The target is a type-4 uracil-DNA glycosylase from the Terrabacteria group.

Target sequence: MKQRSLLDILPSSNSTSPLKTLKKTCARCTQCGLHKNRTKVVFGSGTLEADIMLIGEAPGQTEDKTGKPFTGKAGKLLDKMLASINLERGQIYLTNIIKCRPPNNRTPTEKEIETCRPYLLAQIEFINPKFIVLAGGSAYRGLTGKRKPISQVRGKWFKWHNSKCISIFHPAYLLRNPSLEKGSPKWLTWQDLISLKRKLNKLTTKLHQ

Starting minibinder: QLEALIEAVKDSDVGRAQLARDYLRAYESVQRNPKPGGEELLAVMKEILEIALKNAIKQIKEAQ

This is the structural model for those sequences.
């Protein structure tokens, strides 16, 4: 029984999904100053039954207009990255640590991240993904509270509650760093995606026993 | 209350109990700086966590 499909069709205690209610609350949120300049809140998108949650930094200009995460140039690169390991956007859950676009796409402040974090924690609790992909240093810091350069933490797996987490370079950084040579940001990110695919394959094998 | 539910699952669902404690700390931070809509946010998040923890307790009882 697919949770999203049945919540949309059949009335039940799960048909009023608390995450759907949280999304509506988030759409009206004024808890930090970012609400003053946003057009739309960008809560997240994808299947609520996802084994993989991908967490970016914040909405950009395109995302702010559409209300959907990862719809700009960085989002299009992300689609190609997922396709390279046989994943489609609809098979994962996409969100950011910040649900409102910062003015001029600036990096969110620590206080803004802390104020917005309850939405992320609730998304993780309800969806309960097996894997979390942290795209960029701000996503790593937003989840873990640790300030480390993304270059030092990418590609390394760690456990966070019920999830296995890996950090990668943010797709926007890869757009600015297009080299494909061994050791380049794109090459390293491809290695990280292969590492994710290996763990995903192990999950599939476990289900077949 | 959430604390009681967390205590009930802490040994059997350590990850969910820890996540709920992280939420509770974030919840208290929002309460220290009350703003319009904050109570709605906290009520929805409390409901989400209560549902999740009650399901975890049900799973523990069914495994016995």
């Amino acid at each position: 029984m697919k949770q999203r499909s049945l919540l949309d069709i059949l009335p039940s205690s799960n048909s009023t999904s608390p995450l759907k209610t949280l999304k509506k609350t988030c759409a009206r949120c004024t808890q930090c100053g970012l609400h003053k300049n946003r057009t739309k809140v960008v809560f997240g998108s994808g299947t609520l039954e996802a084994d993989i949650m991908l967490i970016g930094e914040a909405p950009g200009q395109t995302e702010d207009k559409t209300g959907k995460p990862f719809t700009g140039k960085a989002g299009k690169l992300l689609d190609k990255m997922l396709a390279s390991i046989n994943l489609e956007r609809g098979q994962i859950y996409l969100t950011n640590i910040i649900k409102c676009r910062p003015p001029n796409n600036r990096t969110p402040t620590e206080k803004e991240i802390e104020t917005c974090r309850p939405y992320l924690l609730a998304q993780i609790e309800f969806i309960n993904p097996k894997f979390i992909v942290l795209a960029g240093g701000s996503a790593y810091r937003g989840l873990t509270g640790k300030r480390k350069p993304i270059s030092q933490v990418r590609g390394k797996w760690f456990k966070w509650h019920n999830s296995k987490c890996i950090s990668i370079f943010h797709p926007a950084y890869l757009l600015r760093n297009p080299s494909l040579e061994k050791g380049s940001p794109k090459w390293l990110t491809w290695q990280d995606l292969i590492s994710l695919k290996r763990k995903l394959n192990k999950l599939t094998t476990k289900l077949h026993q | 209350q959430l604390e009681a539910l967390i205590e009930a699952v802490k040994d059997s669902d350590v990850g969910r109990a820890q996540l709920a404690r992280d939420y509770l700390r974030a919840y208290e931070s929002v309460q220290r700086n009350p703003k319009p809509g904050g109570e709605e946010l906290l009520a929805v998040m409390k409901e989400i966590l209560e549902i999740a923890l009650k399901n975890a307790i049900k799973q523990i009882k069914e495994a016995q």

All structures and outcomes here are computational predictions, and none has been tested experimentally.

The first mutant, Arg16Val, is predicted to bind much more weakly than the starting design, our initial reference. Arg16, in the binder's second helix, lies against target Glu125 and forms a salt bridge with it. Valine is short and uncharged, and the mutant cannot be placed reliably on the target, which suggests that this charge pair helps anchor the binder.

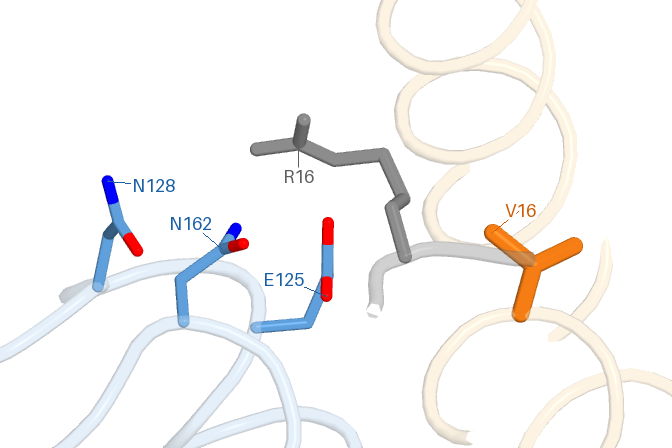
Arg16Val near target Glu125, Asn128 and Asn162, with the old side chain gray, the new one orange and target residues blue. In every panel, a dashed line is a polar contact in that particular model; only those that persist from model to model count as bonds in the text.

Gln18Lys, on the same helix, is predicted to bind much more tightly and becomes the reference. Both side chains rest against target His161, so that contact alone does not explain the gain. The neighbors may be better seated: binder Arg16 adds a hydrogen bond to target Asn128, and binder Asp22 now packs against target Leu121 and His161.

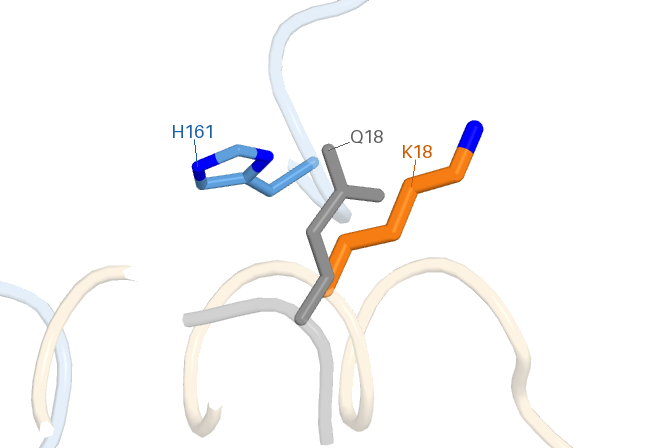
Gln18Lys beside target His161.

With Glu40Thr/Lys54Asp, predicted binding is essentially unchanged, so the reference stays. In the third helix, Glu40 packs against target Thr25 and hydrogen-bonds to it, while the shorter threonine only grazes it. That bond appears dispensable. Position 54 has no lasting target contact with either charge.

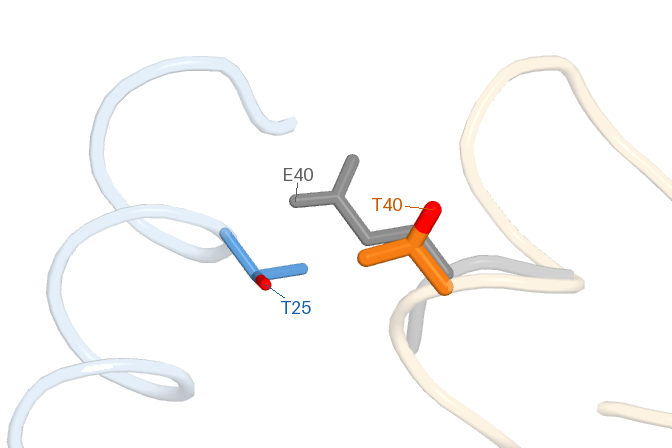
Glu40Thr beside target Thr25.

Glu40Leu/Lys58Asn also leaves predicted binding about where it was and is not kept. Leucine preserves the packing on target Thr25 without the hydrogen bond. Asn58 removes a positive charge that sat near target Arg4, but any relief of repulsion brings no net benefit.

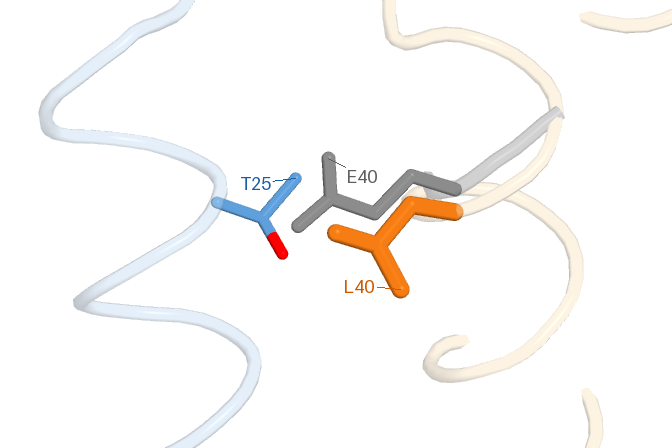
Glu40Leu beside target Thr25.

Ala26Pro/Gln59Leu is predicted to bind far more weakly. Proline still touches target Pro118, as alanine does, but it lacks the backbone NH that the second helix needs and may distort it. Leu59, meanwhile, loses glutamine's hydrogen bond to the backbone of target Arg4. Either replacement could be responsible.

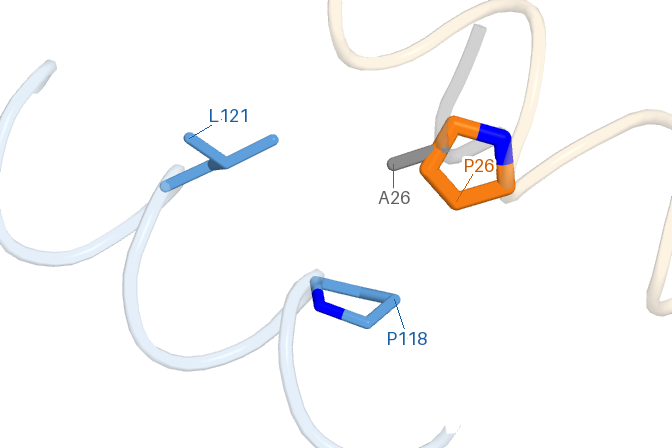
Ala26Pro near target Pro118 and Leu121.

Val44Thr makes no real difference to predicted binding and is dropped. From the third helix, valine packs against target Pro18, Thr21 and Leu22. Threonine has nearly the same shape and keeps the last two contacts, so the site seems to tolerate a hydroxyl.

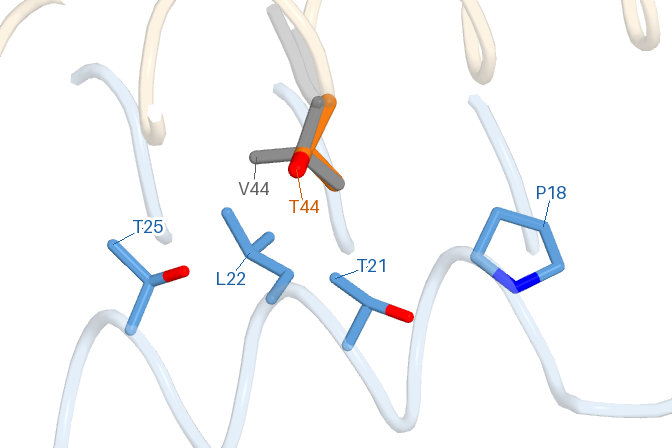
Val44Thr among target Pro18, Thr21, Leu22 and Thr25.

For Gly15Tyr, the prediction is much weaker binding. Gly15, in the second helix, only brushes target His161 and Asn162, whereas tyrosine packs against Lys159 and His161. However, binder Arg16 loses its bond to target Asn128, and binder Asp22 comes off target Leu121. The ring probably nudges the helix out of position.

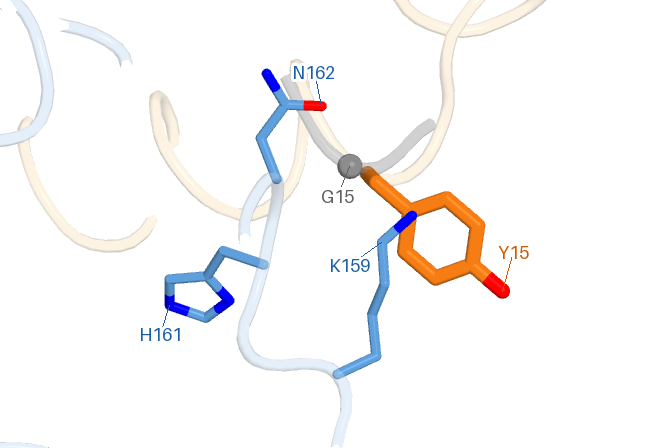
Gly15Tyr near target Lys159, His161 and Asn162.

Asp22Pro/Glu40Leu is predicted to bind much more weakly. Binder Asp22 makes a salt bridge with target Arg117, hydrogen-bonds to His161 and packs on Leu121. Proline offers neither polar interaction, the binder shifts on the target, and Leu40 hardly reaches target Thr25. Since Glu40Leu was tolerated in another pairing, the likelier cause is proline, through lost bonds, helix strain or both.

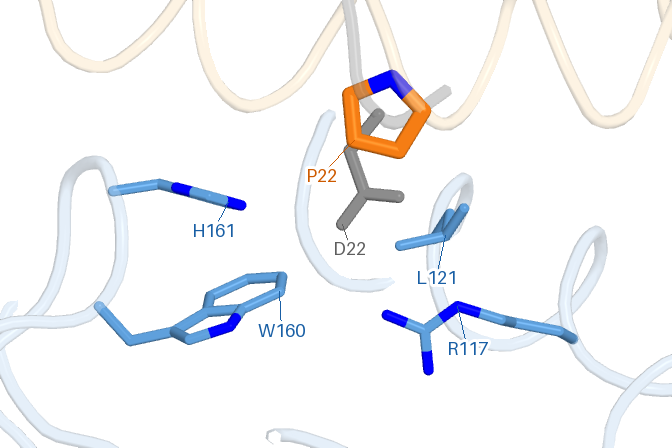
Asp22Pro near target Arg117, Leu121, Trp160 and His161.

Predicted binding falls sharply with Ala26Trp. Tryptophan keeps alanine's contact with target Pro118, but binder Asp22 loses its hydrogen bond to target His161, and binder Leu19 trades target Ile124 for Leu121. New hydrogen bonds from binder Asp13 and Gly15 do not compensate. The large indole seems to unsettle the fit of the second helix.

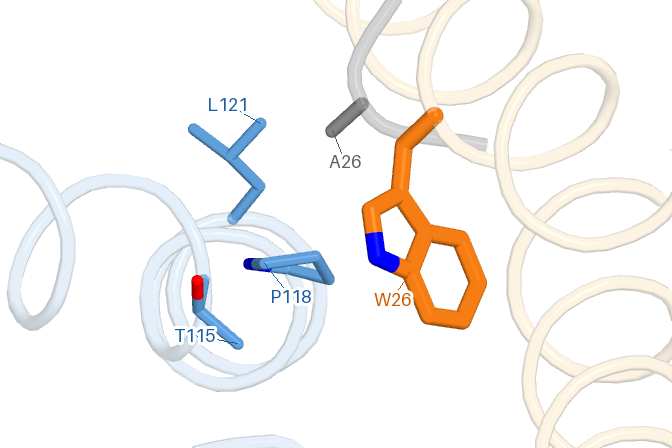
Ala26Trp near target Thr115, Pro118 and Leu121.

Leu41Lys is predicted to bind far more weakly, and no trustworthy arrangement of the complex emerges. Leu41, in the third helix, sits against target Thr25 and Tyr119. Lysine would bring a charge into that largely nonpolar contact, and the cost of shedding its water is a plausible explanation.

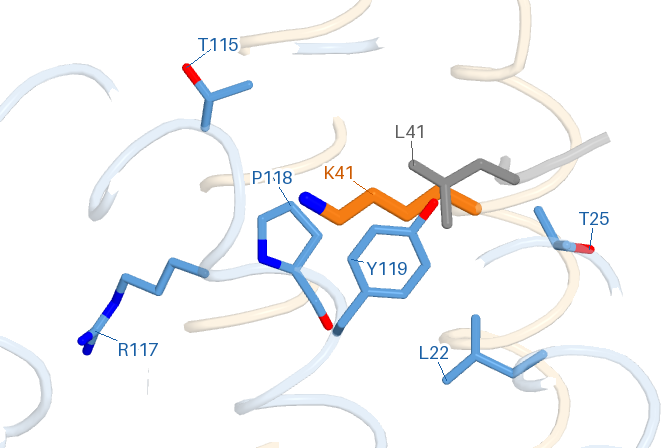
Leu41Lys laid onto the reference's pose, near target Leu22, Thr25, Pro118 and Tyr119.

Tyr23Phe/Glu62Gln is predicted to bind more tightly and becomes the reference, with Lys18 retained. In the second helix, Tyr23 packs against target Leu121, Ala122 and Glu125. Phenylalanine keeps the first two and exchanges Glu125 for Pro118, a nonpolar setting that should suit a ring without a hydroxyl. Binder Leu19 also gains contact with target Leu121. Gln62 gives up a salt bridge with target Arg4 and has no lasting partner. Better packing is a reasonable explanation, but neither replacement is tested alone.

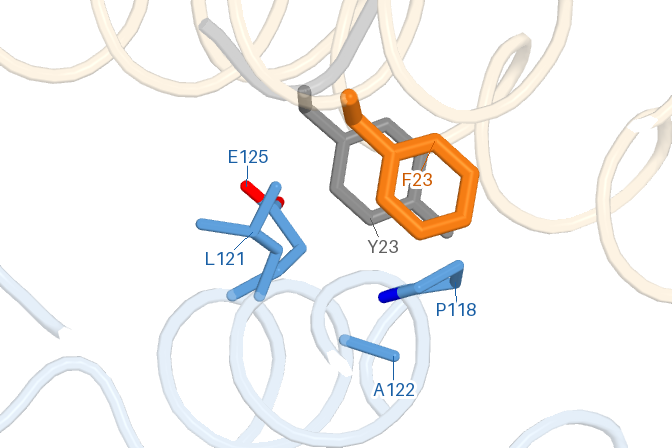
Tyr23Phe among target Pro118, Leu121, Ala122 and Glu125.

Ile48Tyr is predicted to bind more weakly than this new reference. From the third helix, isoleucine fits among target Pro18, Leu22, Ala122 and Phe126. Tyrosine hydrogen-bonds to the backbone of target Pro18 and Leu19, but no longer packs on Pro18 or Phe126, and binder Glu47 loses target Pro18 as well. A snug aliphatic fit seems worth more here than the added bonds.

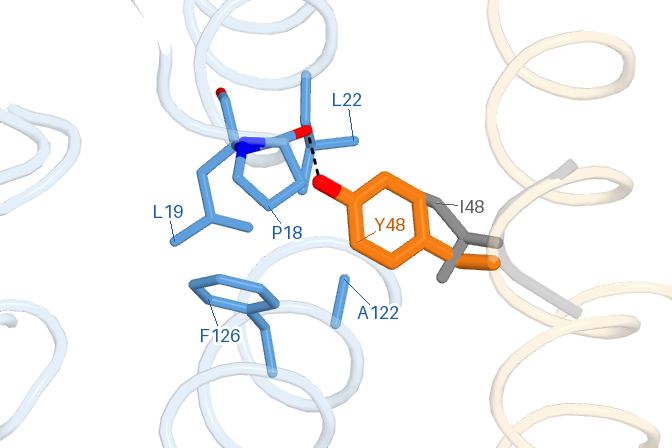
Ile48Tyr among target Pro18, Leu19, Leu22, Ala122 and Phe126.

Val30Arg is predicted to bind about as well as the reference and is not adopted. Late in the second helix, valine makes only glancing contact with target Gln31 and Pro118. Arginine packs on target Thr115 and Pro118 and hydrogen-bonds to the Thr115 backbone. Those gains may be offset as binder Ala26 leaves target Pro118 and binder Pro36 loses its backbone bond to target Thr30.

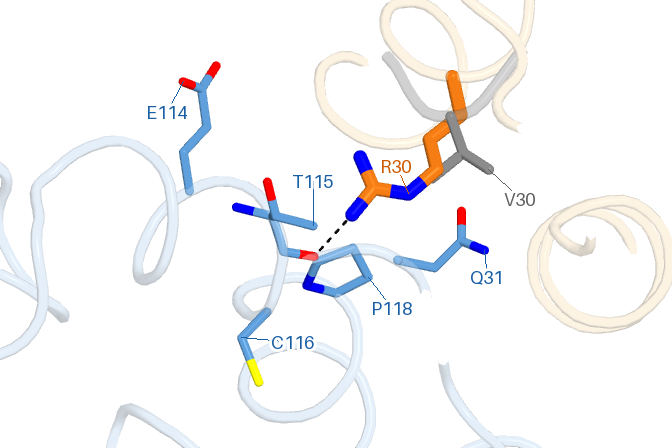
Val30Arg near target Gln31, Thr115 and Pro118.

Ala26Leu has little effect on predicted binding, so alanine stays. Leucine extends the contact from target Pro118 to Arg117 and Leu121, while binder Asp22 loses its packing on Leu121. This looks like an even trade at a site that accommodates a medium side chain, though apparently not tryptophan.

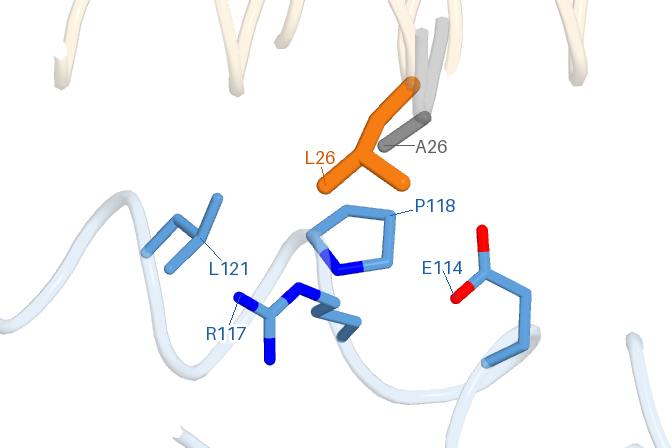
Ala26Leu near target Arg117, Pro118 and Leu121.

Lys18Tyr/Pro36Met is predicted to bind much more weakly, and the binder's position becomes uncertain. In the reference, Lys18 rests on target His161, while Pro36, in the loop between the second and third helices, makes backbone hydrogen bonds to target Thr30 and Gln31. Tyrosine may fit poorly, or methionine may loosen the loop, but the two effects cannot be separated.

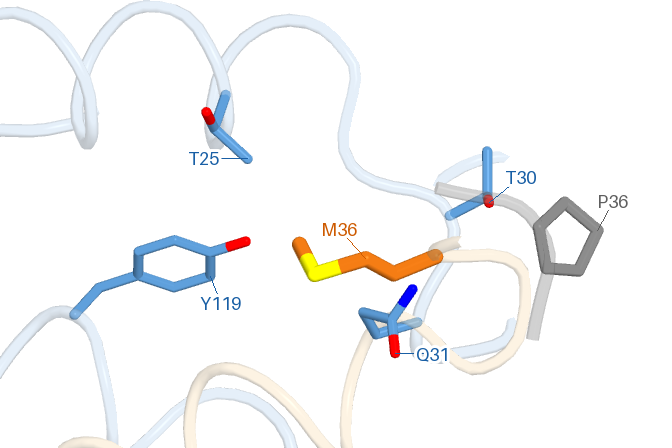
Pro36Met laid onto the reference's pose, near target Thr25, Thr30, Gln31 and Tyr119.

The best design overall is Gln18Lys/Tyr23Phe/Glu62Gln, which has a confidently modelled interface and is predicted to bind much more tightly than the start.

Final sequence: QLEALIEAVKDSDVGRAKLARDFLRAYESVQRNPKPGGEELLAVMKEILEIALKNAIKQIKQAQ

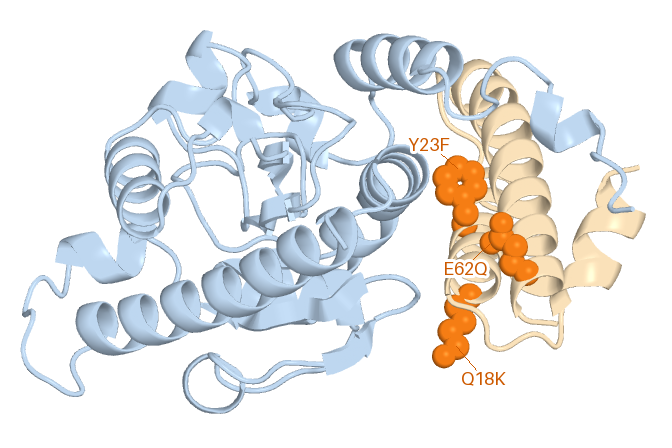
The final complex, with the target pale blue, the binder pale orange and the side chains that differ from the start as orange spheres.

For this target, the predictions favor a nonpolar center with well-placed charges around it. Binder Leu19 and Phe23 cover the target stretch from Pro118 to Glu125, with Leu19 also reaching Trp160 and His161. Binder Leu41 on target Thr25 and Tyr119, and binder Ile48 between target Pro18 and Phe126, are best kept aliphatic. Around them, keep binder Arg16 for target Glu125, binder Asp22 for target Arg117 and His161, and binder Lys18 beside His161. The binder's loop also holds target Thr30 and Gln31 through hydrogen bonds.

Binder positions 30, 40 and 44 tolerate the replacements tried, and 26 accepts alanine or leucine. The predictions argue against bulky aromatics at 15, 26 and 48, a positive charge at 41 and, less certainly, proline within the second helix. Extra contacts from one side chain offer little when its neighbors lose theirs.